# Shaping a nanobody against rhamnose mutarotase

Our target is rhamnose mutarotase from Dikarya: MTDHQKNTSTPSREAKRVCQVITIKAKYLDEYKQIHANAWPGVLDGLRRSHIIDFSIHFMPSPPYPATPQSTKHAGGGERDADPIAGLLITTFEYLGDDLEGDMARLAEDEETRRWWKLTDGMQKSLIEGATGSQDGPWWYECEEVFRME

Our starting nanobody, numbered sequentially rather than by an antibody scheme: QVQLVETGGGLVQPGGSLRLSCTASGFTFKFSLMNWVRQAPGKGLEWLSGISRSGENTYYADSVKGRFTISRDNAKNTLYLQMNSLQPDDTAVYFCAKSKFLLFFSTFGLDRLDYWGQGTQVTVSS

Computed backbone of the complex, before any changes:
Amino acid sequence: MTDHQKNTSTPSREAKRVCQVITIKAKYLDEYKQIHANAWPGVLDGLRRSHIIDFSIHFMPSPPYPATPQSTKHAGGGERDADPIAGLLITTFEYLGDDLEGDMARLAEDEETRRWWKLTDGMQKSLIEGATGSQDGPWWYECEEVFRME
Amino acid sequence: QVQLVETGGGLVQPGGSLRLSCTASGFTFKFSLMNWVRQAPGKGLEWLSGISRSGENTYYADSVKGRFTISRDNAKNTLYLQMNSLQPDDTAVYFCAKSKFLLFFSTFGLDRLDYWGQGTQVTVSS
Repeated sequence: MTDHQKNTSTPSREAKRVCQVITIKAKYLDEYKQIHANAWPGVLDGLRRSHIIDFSIHFMPSPPYPATPQSTKHAGGGERDADPIAGLLITTFEYLGDDLEGDMARLAEDEETRRWWKLTDGMQKSLIEGATGSQDGPWWYECEEVFRME
Repeated sequence: QVQLVETGGGLVQPGGSLRLSCTASGFTFKFSLMNWVRQAPGKGLEWLSGISRSGENTYYADSVKGRFTISRDNAKNTLYLQMNSLQPDDTAVYFCAKSKFLLFFSTFGLDRLDYWGQGTQVTVSS
């Protein structure tokens, strides 16, 4: 009788959980909800190939914070802000792969995914000063995880 | 394996200029947000500047805004930092750094970096 369990270990669960936030322009909120109710099959396939599961987007209506004179007033740029904000979009998902950077690089080359991101970028406004879109720089703000229970 | 190699450091007088270069390999440079950080003697790391994937958008800490210019050449896998009006307080080891790559996008900052090089010494002294 031989013991075959030697040197076999079950890895601890190390799934990466991501939580990211961005704002949504008021005039696009209904369209945003509609296109996600009918998300393009190629976009969903791209996410699946990237080992992403449990993907959700939540909406928190504006204002997300108590108003202050500084937060309700856009100094120097108020006259150029023609796109009022409806609130926050909050995306969460789990990543189960072992090469996040590789999976994201391949996803970023997918034509249908790039067309989708261009569409949704136009509906959103980043919380990151100076951001111009998802294809070229920071766009979604990544939230720090402060607690998780299995 | 990710490699980042900084060059162009040296001794310069106050008010002088230097141009740092960083050659990248082992990752897809054009998909990465890139950064410059520095560490002065006996001090912690200080984030200085970041640049978007295309190089069209640049970001600076207040301490260097207006004096330093970040740029990149994606065909050569090279990041640059033009430093003008250097002062003794700019004396430090300067590091080229790669931001973590995330699904939708990372931000800039010291806690968002996954790789950096060995650094290049810049000394501003008369």

Every structure and binding effect here is predicted by computer, and none has been measured at the bench.

## Across the binding loops

We begin with p.Phe31Lys + p.Phe108Pro, removing aromatic rings from the nanobody's CDR1 and CDR3 loops. The starting design has no reliable placement on the target, so we cannot say what either ring touches. The predicted effect is negative, and the start remains our parent, the best design so far. The variant cannot be placed either, leaving no contacts to explain why.

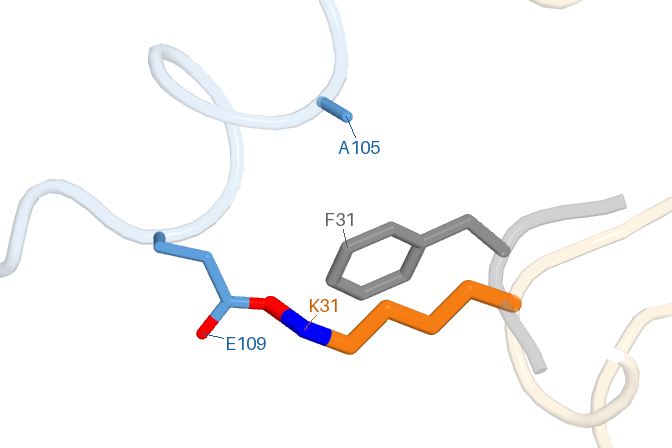
Here is p.Phe31Lys, with the old side chain gray, the new one orange, and target Ala105 and Glu109 blue. In every panel, a dashed line is a polar contact in that particular model; a bond that most other predictions lack is treated as absent in the text.

Round two changes a residue in each loop, p.Leu33Asn + p.Arg53Ser + p.Phe101Leu, again without known contacts to guide us. We get a poorer predicted binder. Its position is still uncertain, and we cannot divide the blame among the mutations.

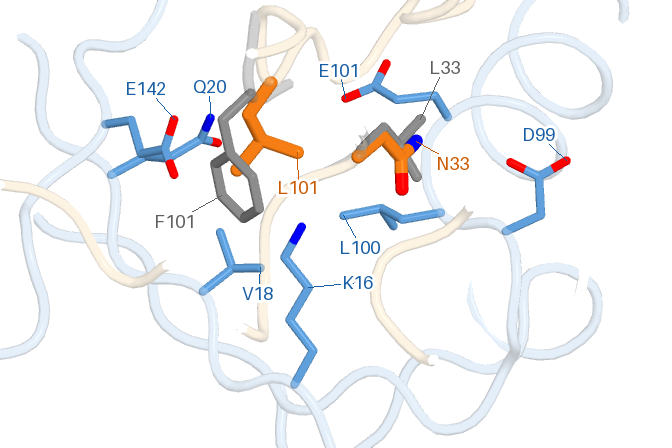
The old binder overlays the new pose for p.Leu33Asn + p.Phe101Leu, with target Val18, Gln20 and Leu100.

Round three tries p.Phe31His alone, exchanging that unplaced CDR1 ring for a more polar one. The predicted effect is neutral, so we keep the parent. No trustworthy interface emerges.

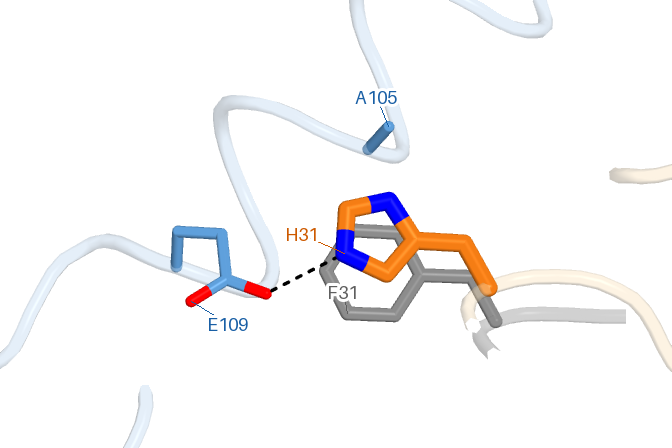
We see p.Phe31His with target Ala105 and Glu109.

Round four, p.Arg53Asn + p.Phe101Asn, puts small amides in CDR2 and CDR3, replacing large side chains whose partners are unknown. This is a far better predicted binder, and it becomes the parent. Now we have a pose to read. Binder Asn53 rests against target Asp136, hydrogen-bonds to it through its own backbone, and also bonds to the backbone of target Gly137. Binder Asn101 lies against target Met104. Either mutation, or both, could be responsible.

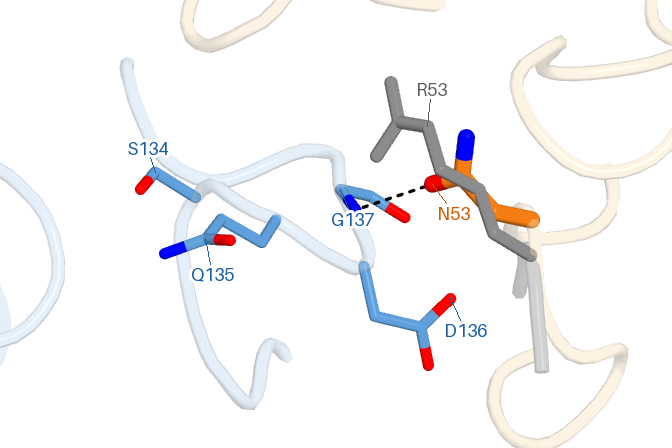
This view shows p.Arg53Asn beside the target stretch from Ser134 to Gly137.

## The target's Asp136 loop and neighboring helices

Round five is p.Leu33Ile + p.Glu56Arg. In the parent, Leu33 touches target Gly137 and Pro138, while Glu56 sits near the similarly charged target Asp136. Predicted binding is essentially unchanged, and the parent stays. Ile33 keeps the same partners, and Arg56 forms a salt bridge with Asp136. So an attractive charge pair need not bring a net gain, perhaps because water competes for both charges.

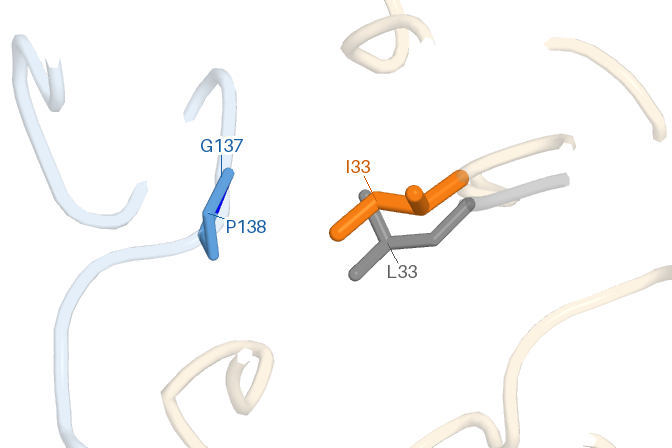
Target Gly137 and Pro138 are drawn beside p.Leu33Ile.

In round six, p.Leu103Phe enlarges a CDR3 residue that nestles against Leu107 and Ala108 on a target helix. The predicted effect is strongly negative. The ring touches target Ala108 and Trp117 but gives up Leu107, and binder Asn101 loses target Met104. New contacts from binder Asn57 to target Asp136 and binder Tyr59 to target Gly130 do not compensate. The bulkier ring probably disturbs how CDR3 sits on the helix.

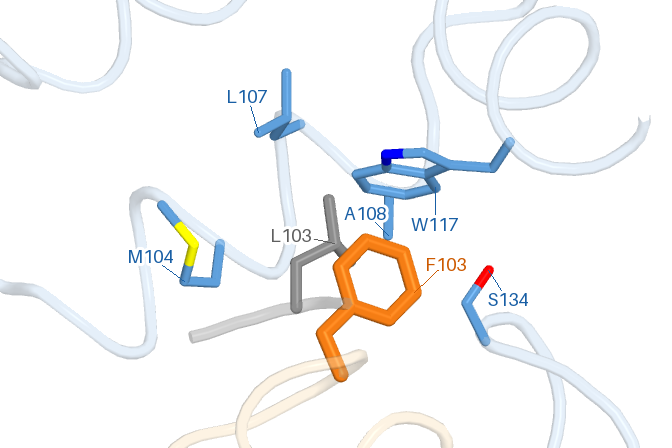
Around p.Leu103Phe we see target Met104, Leu107, Ala108 and Trp117.

Round seven adds just a hydroxyl, with p.Phe108Tyr, to a ring that lies against target Pro138. The result is a far poorer predicted binder, with no dependable pose. Perhaps the hydroxyl lacks room or a hydrogen-bonding partner there.

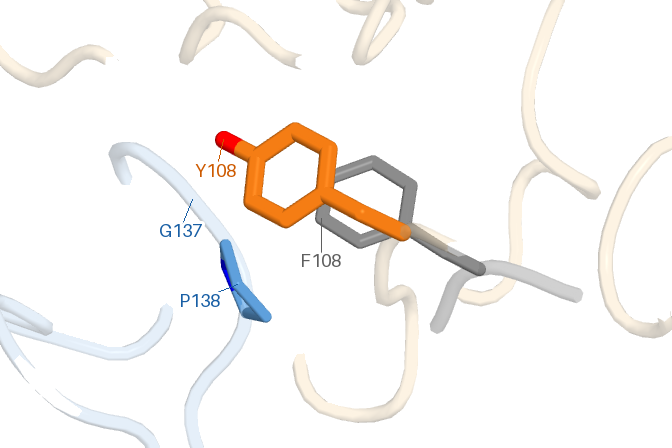
Here p.Phe108Tyr appears with target Gly137 and Pro138.

For round eight, consider p.Asn53Leu + p.Lys98Arg. The parent's Asn53 hydrogen-bonds to target Asp136 and Gly137, and its Lys98 makes a salt bridge with target Glu101. The predicted effect is large and negative, and the placement becomes uncertain. Leucine cannot form side-chain hydrogen bonds, which may matter beside this polar loop, though arginine's different shape could also contribute.

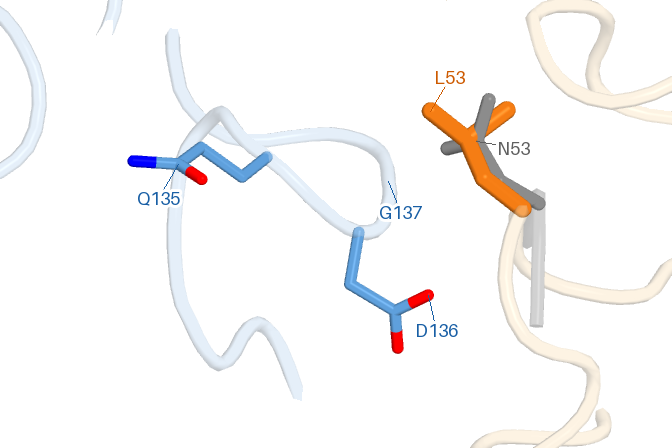
The target's Gln135, Asp136 and Gly137 accompany p.Asn53Leu.

Round nine combines p.Asn53Gly + p.Leu103Phe + p.Phe105Ile. Binder Asn53 holds the Asp136 loop, and Leu103 meets the helix. Binder Phe105 sits among target Gln20, Phe55, Thr91, Phe93, Trp117 and Trp140, its backbone hydrogen-bonded to Gln20. We get a much poorer predicted binder that cannot be placed reliably. Isoleucine may underfill that aromatic pocket, but p.Leu103Phe is already costly alone.

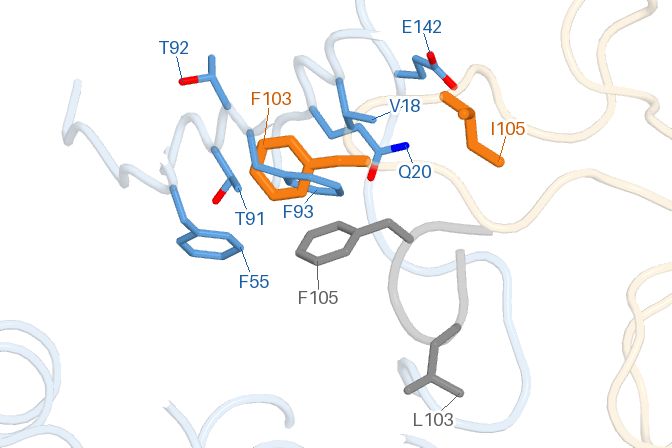
The variant overlays the earlier pose to show p.Leu103Phe + p.Phe105Ile with target Gln20, Phe55, Thr91 and Phe93.

Round ten is p.Phe31Tyr + p.Ser54Gly. The parent's Phe31 touches target Ala108, while its Ser54 bonds to target Asp136 through both backbone and side chain. The predicted effect is sharply negative, and no credible pose remains. Losing the serine hydroxyl and loosening CDR2 is a plausible cause, although we cannot exclude the tyrosine.

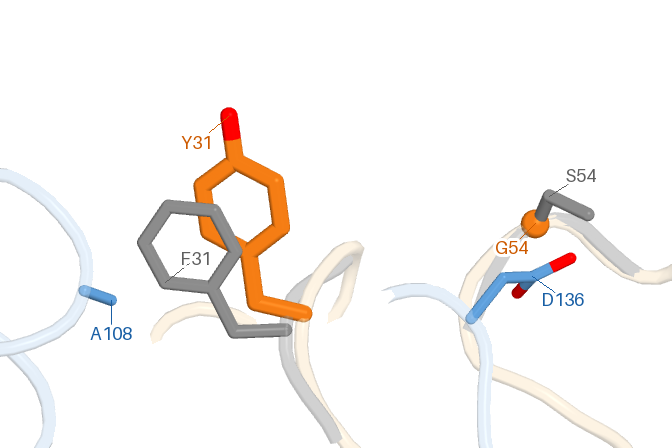
Laid onto the earlier pose, p.Phe31Tyr + p.Ser54Gly appears with target Ala108 and Asp136.

Round eleven brings p.Phe31Met + p.Asn53Arg + p.Phe104Val. Binder Phe31 contacts target Ala108, binder Asn53 holds target Asp136 and Gly137, and binder Phe104 spans target Thr113, Trp117, Ser134 and Gln135. The predicted effect is positive, and all three mutations pass into the new parent.

The pose shifts. Met31 has no steady partner, Val104 retains target Trp117 and Ser134, and Arg53 hydrogen-bonds to target Asp136 and the backbone of Gln135. Elsewhere, binder Asn57 gains a bond to Asp136 and Leu103 reaches target Met104, while binder Lys98 loses its packing against target Glu101. Smaller side chains may let the loops settle differently. Notice that Arg53 is our starting residue: its return suggests, without proving, that p.Phe101Asn drives the gain in round four.

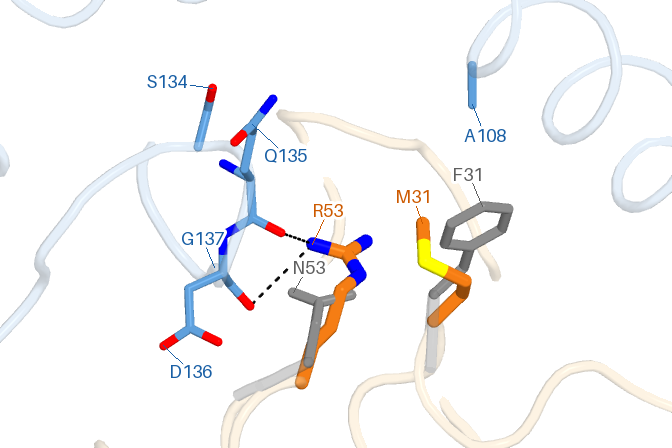
We see p.Phe31Met + p.Asn53Arg with target Ala108 and Ser134 through Gly137.

Round twelve tests p.Asn101Phe + p.Leu103Phe. In this parent, Asn101 only grazes target Leu100, Glu101 and Met104, whereas Leu103 fits against target Met104, Leu107, Ala108 and Trp117. The variant is a far poorer predicted binder. In a shifted pose, Phe101 makes little contact and Phe103 keeps only Met104 and Trp117. Binder Arg53 loses a backbone bond to target Asp136, and binder Tyr59 leaves target Ile128 and Glu129. Extra bulk in CDR3 seems to unsettle CDR2 as well.

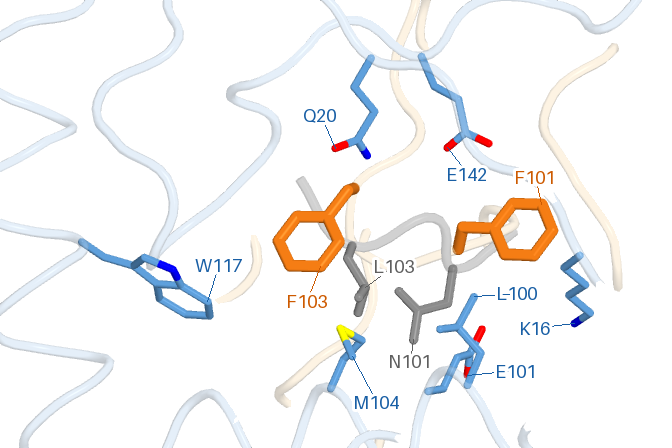
The old binder overlays the new pose for p.Asn101Phe + p.Leu103Phe, with target Leu100, Glu101, Met104 and Trp117.

## Around target Ile128, Ser134 and Pro138

In round thirteen we have p.Tyr59Ala + p.Leu102Ile + p.Leu110Phe. Binder Tyr59 lies against target Ile128 and Pro138 and bonds to the backbone of Glu129. Binder Leu102 touches target Leu100, and binder Leu110 has no lasting contact. The predicted effect is strongly negative, with no reliable pose. Alanine offers neither tyrosine's ring nor its hydroxyl, making it a natural suspect, though the other mutations are untested alone.

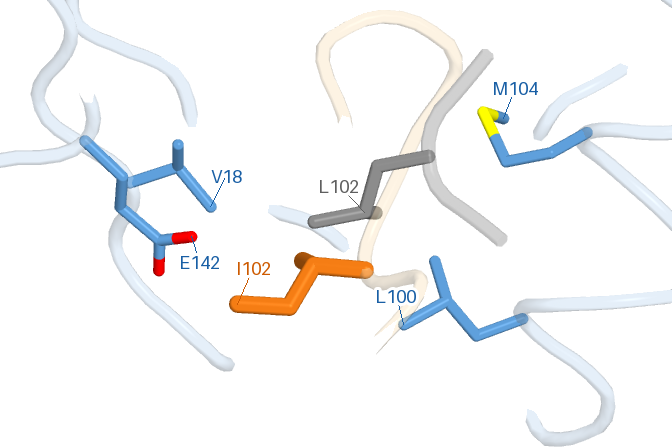
Target Val18, Leu100, Met104 and Glu142 are shown with p.Leu102Ile.

Round fourteen, p.Ser52His, changes a small CDR2 residue that touches and hydrogen-bonds to target Asp136. This yields a much poorer predicted binder, whose position is unresolved. An imidazole ring is probably too large for the space where serine presents its hydroxyl.

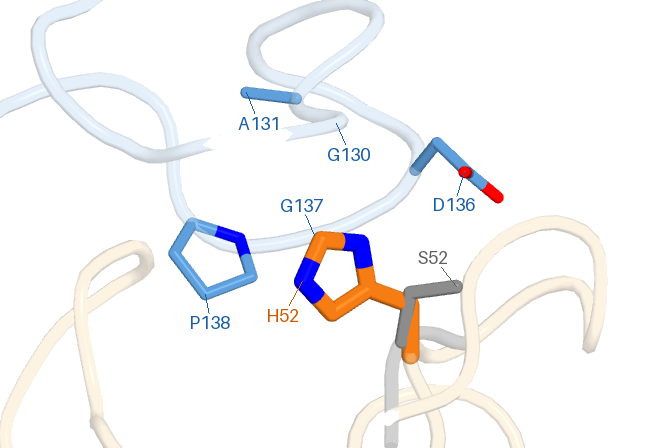
Here is p.Ser52His with target Gly130, Ala131, Asp136 and Pro138.

Round fifteen makes p.Val104Pro, where the binder's valine meets target Trp117 and Ser134. The predicted effect is heavily negative, and we lose confidence in the pose. Both phenylalanine and valine support an interface here, so the likely trouble is proline's restricted backbone, right beside binder Phe105.

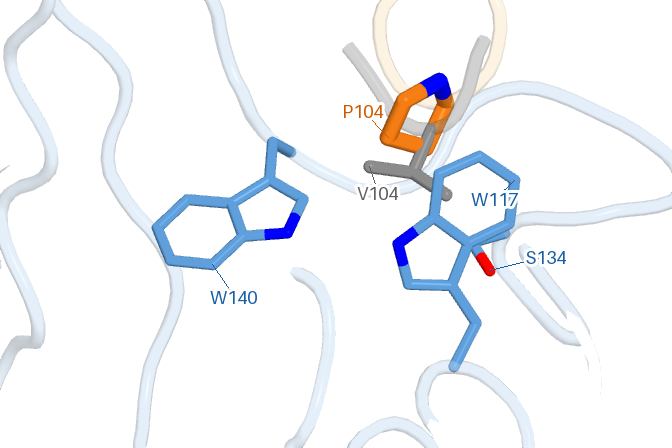
This view places p.Val104Pro with target Trp117, Ser134 and Trp140.

Round sixteen pairs p.Tyr59Asn + p.Asp111Asn. The tyrosine engages target Ile128, Glu129 and Pro138, while the aspartate merely brushes target Lys16. Out comes a far poorer predicted binder without a settled placement. Asparagine is polar but probably lacks tyrosine's reach and surface. Both replacements of Tyr59 point the same way, although neither is isolated.

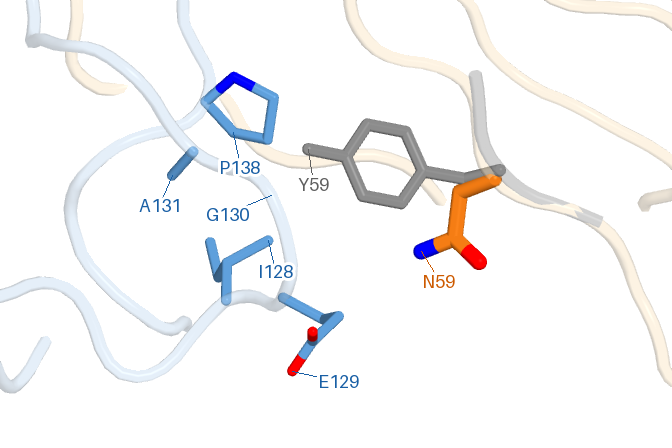
The variant overlays the earlier pose, showing p.Tyr59Asn with target Ile128, Glu129 and Pro138.

## CDR3 at target Leu100 and the aromatic pocket

Round seventeen is p.Lys100Met, at a binder lysine that leans against the target's Leu100. We obtain a better predicted binder, which takes over as parent. Methionine touches the same leucine, so the contacts alone do not explain the gain. A reasonable inference is that a flexible, uncharged chain suits this hydrophobic neighbor and avoids the cost of partly burying a charge.

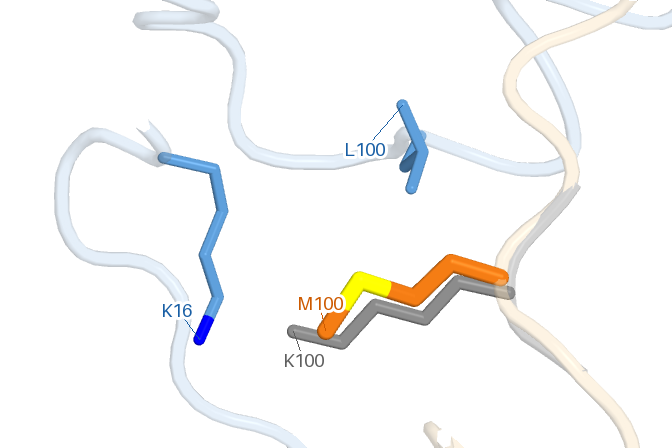
Target Lys16 and Leu100 are drawn with the binder's p.Lys100Met.

Round eighteen combines p.Met100Asp + p.Phe105His + p.Thr107Tyr. Binder Met100 rests on target Leu100, binder Phe105 fills the aromatic pocket, and binder Thr107 skims target Gln20, Pro138 and Glu142. The predicted effect is strongly negative.

The pose moves: Asp100 makes a backbone hydrogen bond to target Lys16, His105 leaves the pocket, and Tyr107 meets target Tyr141. CDR1 gains contacts with target Glu101 and Ala105, but binder Tyr59, Asn101 and Leu103 lose target Ile128, Met104 and Leu107, respectively. Making two hydrophobic contacts more polar probably undermines the fit, though the added tyrosine may share the blame.

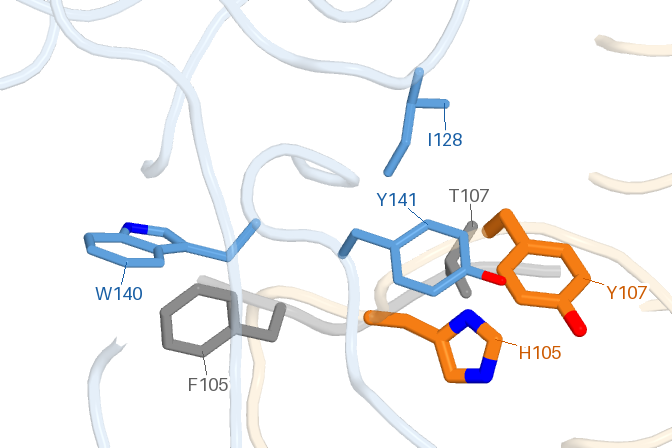
The old binder overlays the new pose for p.Phe105His + p.Thr107Tyr, with target Ile128, Trp140 and Tyr141.

## The whole interface

The best design is the parent from round seventeen: QVQLVETGGGLVQPGGSLRLSCTASGFTFKMSLMNWVRQAPGKGLEWLSGISRSGENTYYADSVKGRFTISRDNAKNTLYLQMNSLQPDDTAVYFCAKSMNLLVFSTFGLDRLDYWGQGTQVTVSS

It differs from the start by p.Phe31Met + p.Lys100Met + p.Phe101Asn + p.Phe104Val and is a far better predicted binder, with a confidently modelled interface.

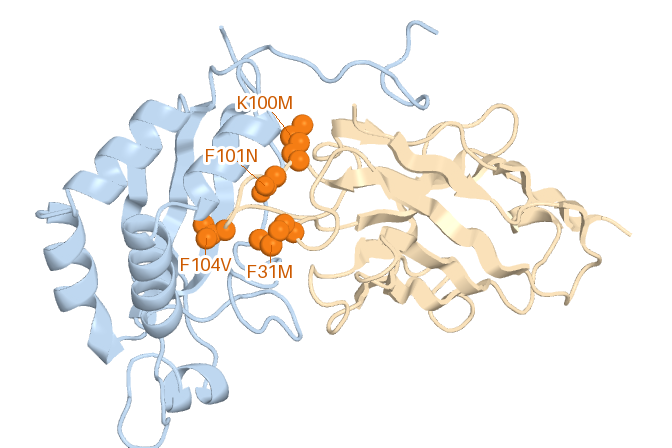
The whole final complex shows the target in pale blue, the binder in pale orange, and side chains that differ from the start as orange spheres.

So what does this target want? At its Asp136 loop, the predictions favor hydrogen bonds from CDR2: small serines at binder positions 52 and 54, Asn57, and arginine or asparagine at 53. Beside them, binder Leu33, Tyr59 and Phe108 cover target Pro138.

In CDR3, they favor Phe105 in the aromatic pocket, leucine at 103 against the helices, and uncharged methionine at 100. Compact Asn101 and Val104 belong to the preferred combination, though neither is credited alone. Binder Lys98 and Arg112 add salt bridges to target Glu101 and Glu142.

The predictions argue against rings at binder positions 52 and 103, proline at 104, and a hydroxyl on the ring at 108. More tentatively, from combined mutations, they favor leaving Ser54, Tyr59 and Phe105 as they are.